Client: The target is a DNA primase/nucleoside triphosphatase C-terminal domain-containing protein from Enterobacterales: MQTFRDPMTARTLLQSQQNSDEALCIKRDADPTFDFCGYLEALPEPDGMYMGNANIIPRQPRLYLYHAYLVYMEAHGYRNALSLTMFGKGLSAMLKEYGLNYDKRRTNQGMQTNLALREESNADWLPKCDEPTAT

The starting nanobody, numbered sequentially, is: QVQLVESGGGLVQAGGTLKLSCAASGSTSNIQSMAWYRQAPGKQRELVASISSSGTTYYADSVKGRFTISKDNAENTLYLRMNSLKPEDTAVYYCKARLLTPYEFLNYWGQGTQVTVSS

This is the structural model for those sequences.
């Protein structure tokens, strides 16, 4: 949970964030793939979501970044999702607009990114994961 | 399910030392990484240090050289040794565990422990 505890300092920070948020909001309204990136945060090491691809079945949008992107596009009615190649090529530039560094590494389970879904984001378009909590 | 319990916070003079602990219990075999975060009044929660299951560590620039993260795998306990503490280090410190399941990554958080550094 993010809160401001000093009203005068928080007001100054909020005004600066509002100006940046207005510029990002305009871009998010204009570009669905850019908007999707606004749900992401960057980790210090590439131990975040795997990139994945369209051939992995079933979709696991909480595990594979590209699956999350496809689910986002479908949930919002967009038919023009980028291919994996074009999505990957555009990621670093789009994330830089949000102030985020992008990193990745090859693993035995595929390409792993430093990206994760932001916990404070309201990603309603993700399906719920009903994992058993007791065995 | 993983439960995290922090301890070791308190009041300390500037220049002093504290050691935070975070005991992990439950299904700890799936933990991919653990980390310490902190949140000062009026600020966003920020990453302080992290350690992966392979032992790779990361430190925020503001704490490099002063703080040391470590993990005792036999006890499933994460530590943060904080040296040369400054008033700017005053915050609630949270332990976080990131787990990989076959379906998703999960984040578990501790309750937080207050660290107050007086000048």
């Amino acid at each position: 949970m993010q809160t401001f505890r000093d009203p005068m300092t928080a007001r100054t920070l909020l005004q600066s964030q509002q100006n940046s948020d207005e510029a990002l909001c305009i871009k998010r309204d204009a570009d669905p793939t850019f908007d999707f990136c606004g749900y992401l945060e960057a980790l210090p090491e590439p131990d975040g979501m795997y990139m994945g691809n369209a051939n992995i079945i079933p979709r696991q949008p909480r595990l594979y970044l590209y699956h999350a992107y496809l689910v986002y596009m479908e949930a919002h009615g967009y038919r023009n999702a980028l291919s994996l190649t074009m999505f990957g090529k555009g990621l670093s530039a789009m994330l830089k607009e949000y102030g985020l560094n992008y990193d990745k590494r090859r693993t035995n389970q595929g390409m792993q990114t430093n990206l994760a879904l932001r916990e404070e984001s309201n990603a309603d378009w993700l399906p719920k994961c009903d994992e058993p909590t007791a065995t | 399910q993983v439960q995290l319990v922090e301890s070791g916070g308190g009041l300390v003079q500037a220049g002093g030392t504290l050691k935070l602990s975070c005991a992990a219990s439950g299904s700890t075999s799936n933990i991919q990484s653990m980390a310490w975060y902190r949140q000062a009044p009026g600020k966003q929660r920020e990453l302080v240090a992290s350690i992966s299951s392979s032992g790779t560590t990361y430190y925020a620039d503001s704490v490099k050289g002063r703080f040391t993260i470590s993990k005792d795998n036999a006890e499933n306990t994460l530590y943060l040794r904080m040296n040369s503490l400054k008033p700017e280090d005053t915050a609630v410190y949270y332990c976080k565990a990131r787990l990989l399941t076959p379906y998703e990554f999960l984040n578990y958080w501790g309750q937080g422990t207050q660290v107050t550094v007086s000048s």

Consultant: All structures and binding effects here are computed rather than measured.

Client: Binder Arg98 touches target Leu43 and hydrogen-bonds to Asp47's backbone; binder Leu106 has no steady partner. Is Arg98→Tyr/Leu106→Arg an improvement?

Consultant: Yes, a predicted improvement, and it becomes the parent sequence. The pose shifts: Tyr98 meets target Leu43 and hydrogen-bonds to Glu41, Arg106 grazes target Cys129, and CDR2 engages target Glu45. Neither substitution can be credited alone.

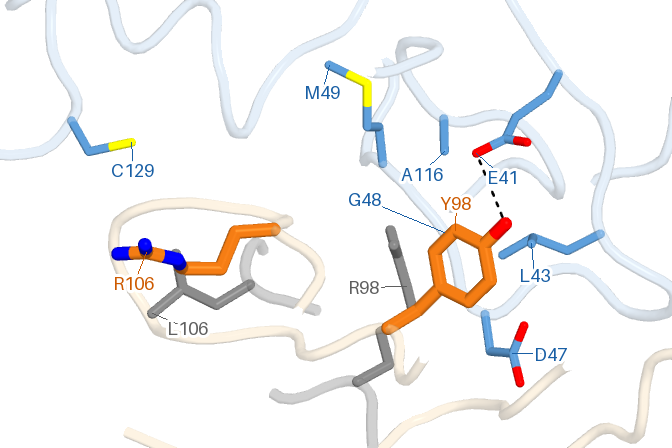
Arg98→Tyr/Leu106→Arg near target Glu41, Leu43 and Cys129, with old side chains gray, new ones orange and target residues blue. Dashes in these pictures mark polar contacts in a single prediction; some don't hold up in repeat predictions, and the text doesn't count them.

Client: Binder Ser52 rests against target Glu45. Does Ser52→Ile weaken binding?

Consultant: Yes, sharply, in the prediction. No reliable pose emerges. A branched, greasy side chain probably crowds the carboxylate and cannot hydrogen-bond to it.

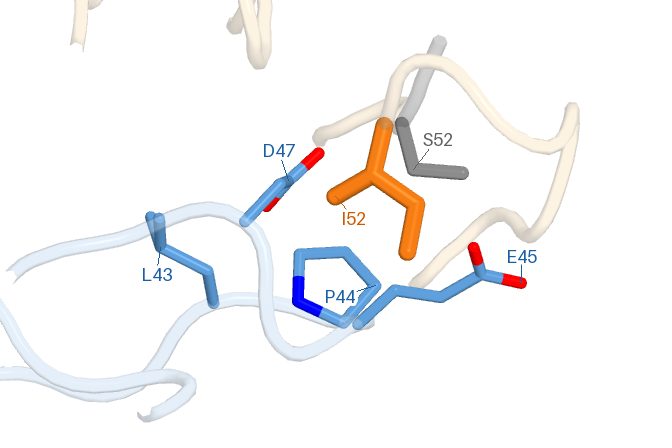
Ser52→Ile laid onto the parent's pose, near target Pro44 and Glu45.

Client: Binder Gln32 contacts target Asp47. Is Gln32→Glu expected to keep, gain or lose binding?

Consultant: Likely to lose much of it, with no credible placement. The shape hardly changes, so repulsion from Asp47 is the probable cause.

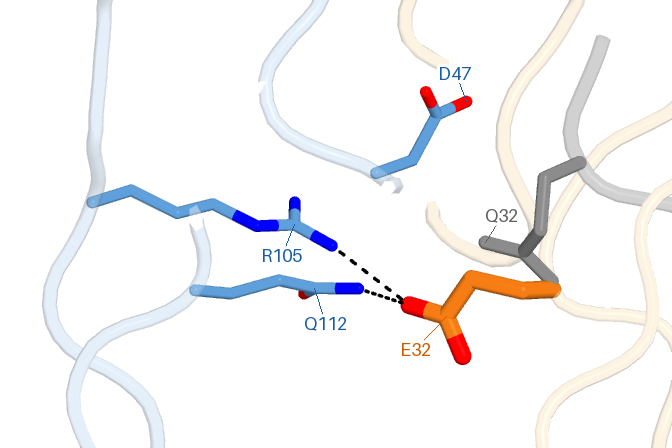
Gln32→Glu near target Asp47.

Client: Binder Asn107 lies against target Glu119. Any penalty from Asn107→Asp?

Consultant: Yes, a heavy predicted penalty, and the pose becomes uncertain. Again, a neutral amide turns into an acid beside a target carboxylate, which presumably repels it.

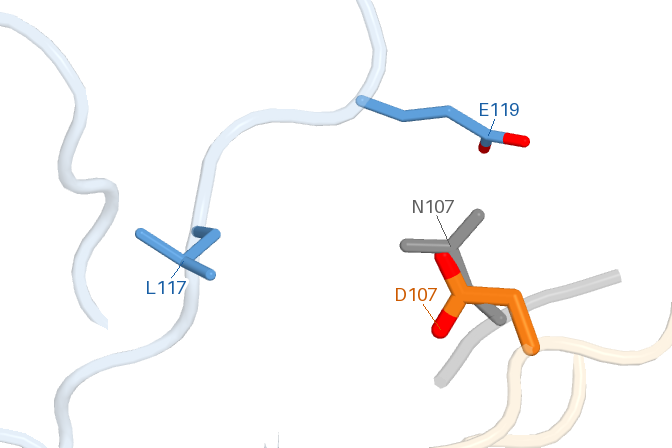
Asn107→Asp near target Leu117 and Glu119.

Client: Binder Ser53 brushes target Asp47, while binder Glu104 and Asn107 contact target Arg62 and Glu119, respectively. Does Ser53→Arg/Glu104→Phe/Asn107→Leu hold on as well?

Consultant: No, it is predicted to hold less well. Arg53 only skims target Asp47, Phe104 target Arg62 and Leu63, and Leu107 target Leu117 and Arg118. Looser packing may explain it.

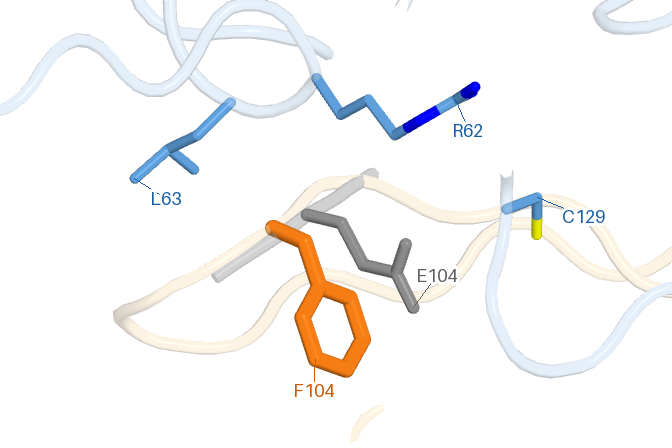
Glu104→Phe near target Arg62 and Leu63.

Client: Binder Leu100 packs against target Tyr50, and binder Tyr103 grazes target Gln60 and Leu63. How does Leu100→Val/Tyr103→Asn affect the favourability of binding?

Consultant: Computed favourability goes down steeply. Val100 scarcely reaches Tyr50, though Asn103 makes a backbone hydrogen bond to Gln60. Both side chains shrink, perhaps sacrificing hydrophobic cover.

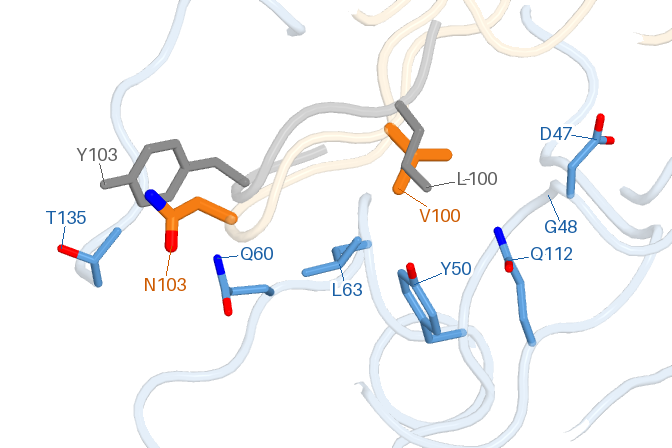
Leu100→Val/Tyr103→Asn near target Tyr50, Gln60 and Leu63.

Client: Binder Phe105 sits against target Leu43, Gly48, Met49 and Ala116, with a backbone hydrogen bond to Arg62. Is Phe105→Leu an improvement?

Consultant: Yes, a large predicted improvement, giving a new parent sequence. Leu105 keeps all those contacts except Leu43. Contacts alone don't explain the gain; a smaller, flexible hydrophobe may fit more comfortably.

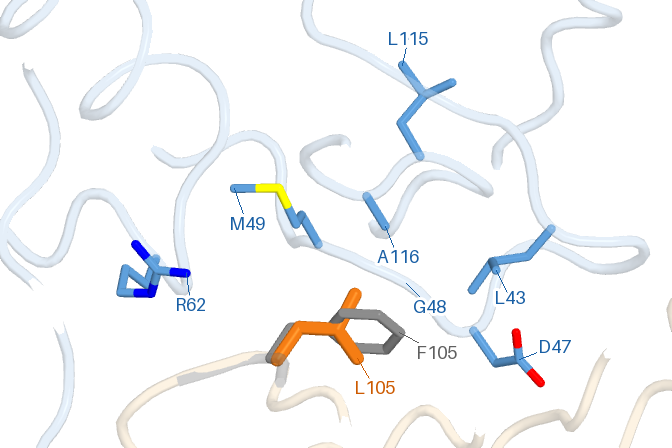
Phe105→Leu near target Gly48, Met49, Arg62 and Ala116.

Client: Binder Ile51 only just reaches target Pro44. Does Ile51→Pro weaken binding?

Consultant: Yes, greatly, in the model. Pro51 has no lasting target contact, and binder Tyr37 and Thr56 lose hydrogen bonds, although Ser52 gains one. Proline may distort the strand supporting CDR2.

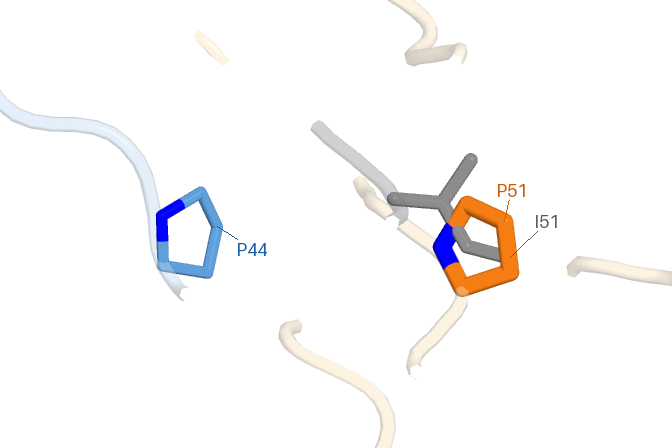
Ile51→Pro near target Pro44.

Client: Binder Lys96 forms a salt bridge with target Glu41. Should Lys96→Asp keep, gain or lose binding?

Consultant: A large loss is expected. Asp96 finds no steady partner. Reversing the charge removes the bridge and probably turns attraction into repulsion.

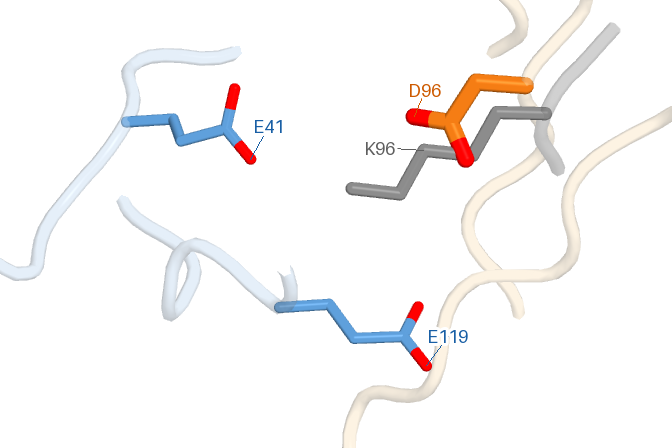
Lys96→Asp near target Glu41 and Glu119.

Client: Binder Thr101 lightly touches target Leu63. Any penalty from Thr101→Leu?

Consultant: None predicted, and no bonus either, so the parent stays. Leu101 remains peripheral. Binder Trp109 loses its contacts with target Glu119, suggesting they are dispensable.

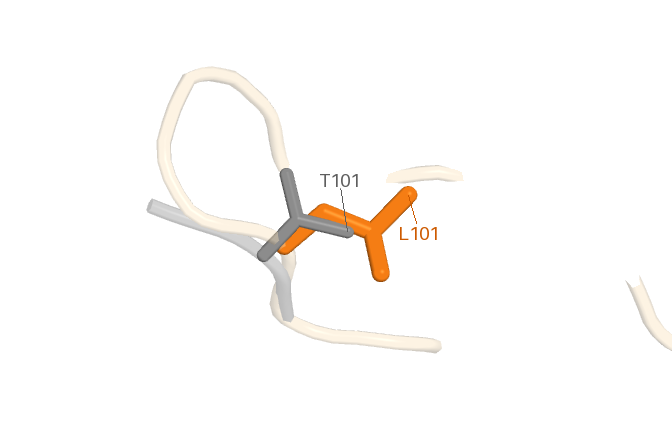
Thr101→Leu, with no target residue close enough to draw.

Client: Binder Gln32 contacts target Asp47, binder Tyr98 engages target Glu41, Leu43 and Ala116, and binder Arg106 skims target Cys129 through Pro132. Does Gln32→Ala/Tyr98→Arg/Arg106→Ile hold on as well?

Consultant: No, its predicted hold is far weaker, without a trustworthy pose. Losing the tyrosine's packing and hydrogen bond could be responsible, but so could the other substitutions.

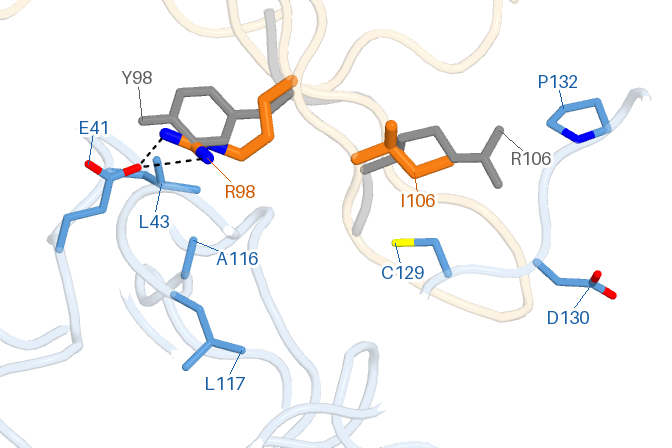
Tyr98→Arg and Arg106→Ile near target Glu41, Leu43 and Cys129.

Client: Binder Thr56 touches target Pro44 and hydrogen-bonds to Glu45; binder Asn107 now just brushes target Leu117 and Glu119. How does Thr56→Gln/Asn107→Tyr affect favourability?

Consultant: It falls markedly in the calculation. Gln56 keeps only packing against Glu45. Tyr107 contacts target Ala116 and Glu119 and hydrogen-bonds to Leu117's backbone, so added contacts are no guarantee. The cause is unclear.

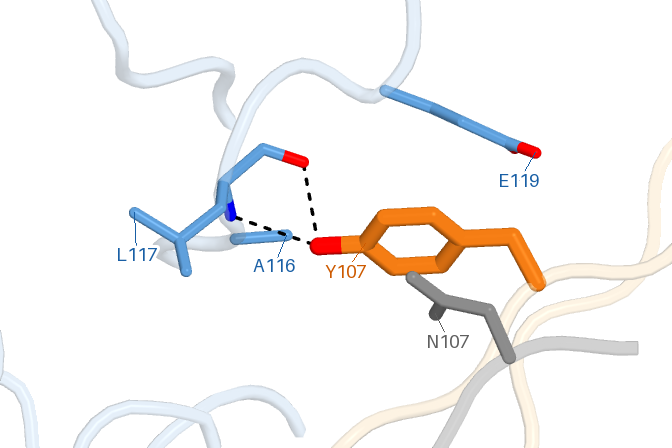
Asn107→Tyr near target Ala116, Leu117 and Glu119.

Client: Binder Leu105 nestles against target Gly48, Met49 and Ala116, its backbone bonded to Arg62's. Is Leu105→Lys an improvement?

Consultant: No, it's a long predicted step backward. The pose shifts and Lys105 has no stable contact. That largely nonpolar site probably cannot bury a charge.

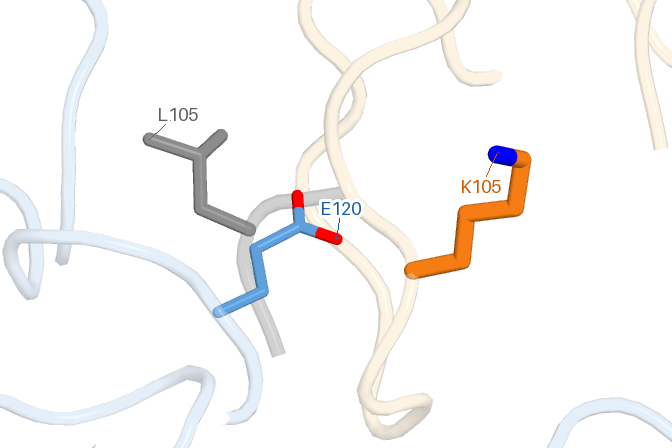
Leu105→Lys near target Glu120, with the parent laid onto the new pose.

Client: Binder Gln32 contacts target Asp47, and binder Asn107 grazes target Leu117 and Glu119. Does Gln32→Asn/Asn107→Phe weaken binding?

Consultant: No, predicted binding looks unaffected, and the parent stays. Asn32 adds a hydrogen bond to Asp47's backbone, and Phe107 leans on Glu119. Both neutral replacements seem tolerated, unless their effects cancel.

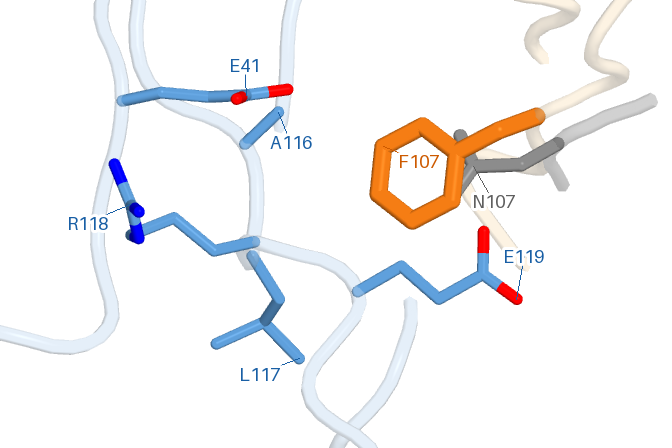
Asn107→Phe near target Leu117 and Glu119.

Client: Binder Ser33 skims target Leu43 and Pro44. Should Ser33→Gly/Asn107→Leu, which also alters the binder's light contact with target Glu119, keep, gain or lose binding?

Consultant: Likely to lose a great deal. Leu107 packs against Glu119, but Gly33 has no steady contact, and binder Tyr98 leaves target Ala116. Glycine may loosen CDR1, though this mutant cannot separate the two effects.

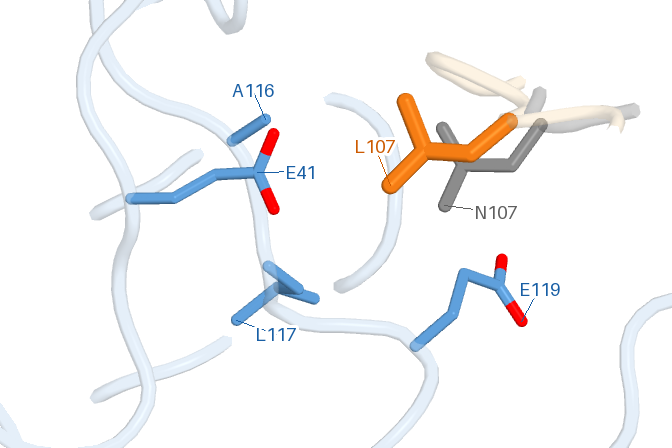
Asn107→Leu near target Ala116 and Glu119.

Client: Binder Gln32 contacts target Asp47, binder Thr56 target Pro44 and Glu45, and binder Glu104 target Arg62 and Cys129. Any penalty from Gln32→Thr/Thr56→Val/Glu104→Tyr?

Consultant: None; it's a predicted bonus, and this becomes the parent sequence. Thr32 keeps Asp47. Val56 touches Glu45 without a hydrogen bond, while binder Ser52 gains one. Tyr104 spreads across target Arg62, Cys129, Asp130 and Glu131. That broader coverage may help, but no substitution is isolated.

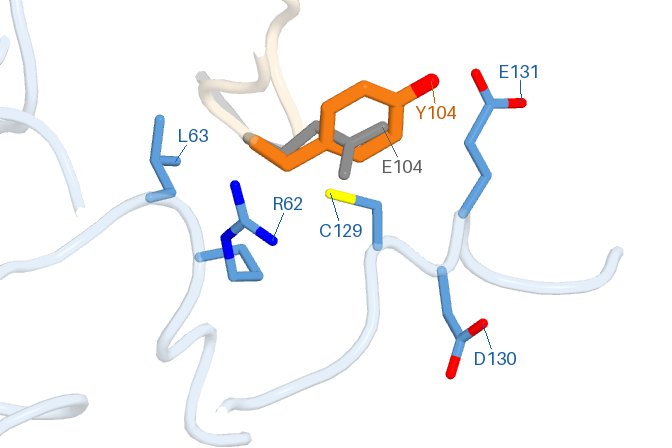
Glu104→Tyr near target Arg62, Cys129, Asp130 and Glu131.

Client: Binder Thr32 touches target Asp47, binder Val56 target Glu45, and binder Tyr98 target Glu41, Leu43 and Ala116. Does Thr32→Asn/Val56→Ser/Tyr98→Arg hold on as well?

Consultant: No, far less well by prediction, with no dependable pose. Asn32 appears in an earlier neutral mutant, whereas both mutants restoring Arg98 fare badly. That points to the tyrosine without proving it.

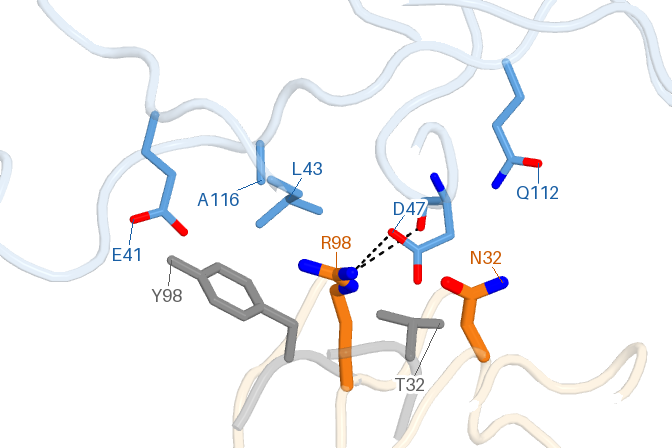
Tyr98→Arg and Thr32→Asn near target Glu41, Leu43 and Asp47.

Client: Binder Ser52 now contacts target Pro44 and hydrogen-bonds to Glu45. How does Ser52→Phe affect favourability?

Consultant: Modelled favourability plunges, and no convincing pose remains. Like isoleucine, phenylalanine is probably too bulky here, and it lacks the hydroxyl.

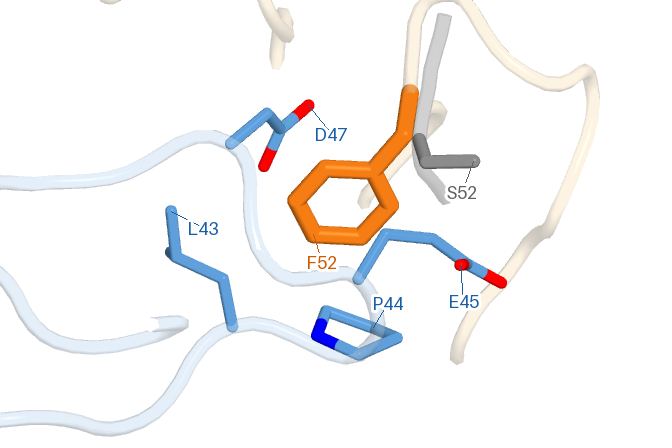
Ser52→Phe near target Pro44 and Glu45.

Client: Which design comes out best?

Consultant: The one carrying Gln32→Thr/Thr56→Val/Arg98→Tyr/Glu104→Tyr/Phe105→Leu/Leu106→Arg, with a confidently modelled interface and far better predicted binding than the start: QVQLVESGGGLVQAGGTLKLSCAASGSTSNITSMAWYRQAPGKQRELVASISSSGVTYYADSVKGRFTISKDNAENTLYLRMNSLKPEDTAVYYCKAYLLTPYYLRNYWGQGTQVTVSS

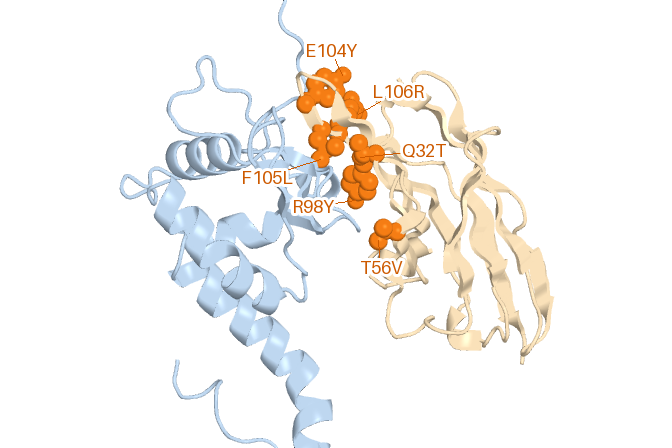
The final complex, with the target pale blue, the binder pale orange and side chains differing from the start as orange spheres.

Client: What does this target want from a binder?

Consultant: The predictions favor a moderately sized hydrophobe, leucine, at binder position 105 against target Gly48, Met49 and Ala116, with its backbone bonded to Arg62. They also favor the positive charge of binder Lys96 opposite target Glu41, and the small hydroxyl of binder Ser52 beside target Glu45, which binder Ser54 also bonds to. Binder Tyr98 across target Glu41 and Leu43, and binder Tyr104 across target Arg62 and Cys129 through Glu131, look useful, though their support comes only from combined substitutions.

On the binder, the predictions argue against acids at 32, 96 and 107, which face target carboxylates, and against bulky hydrophobes at 52, proline at 51 and lysine at 105.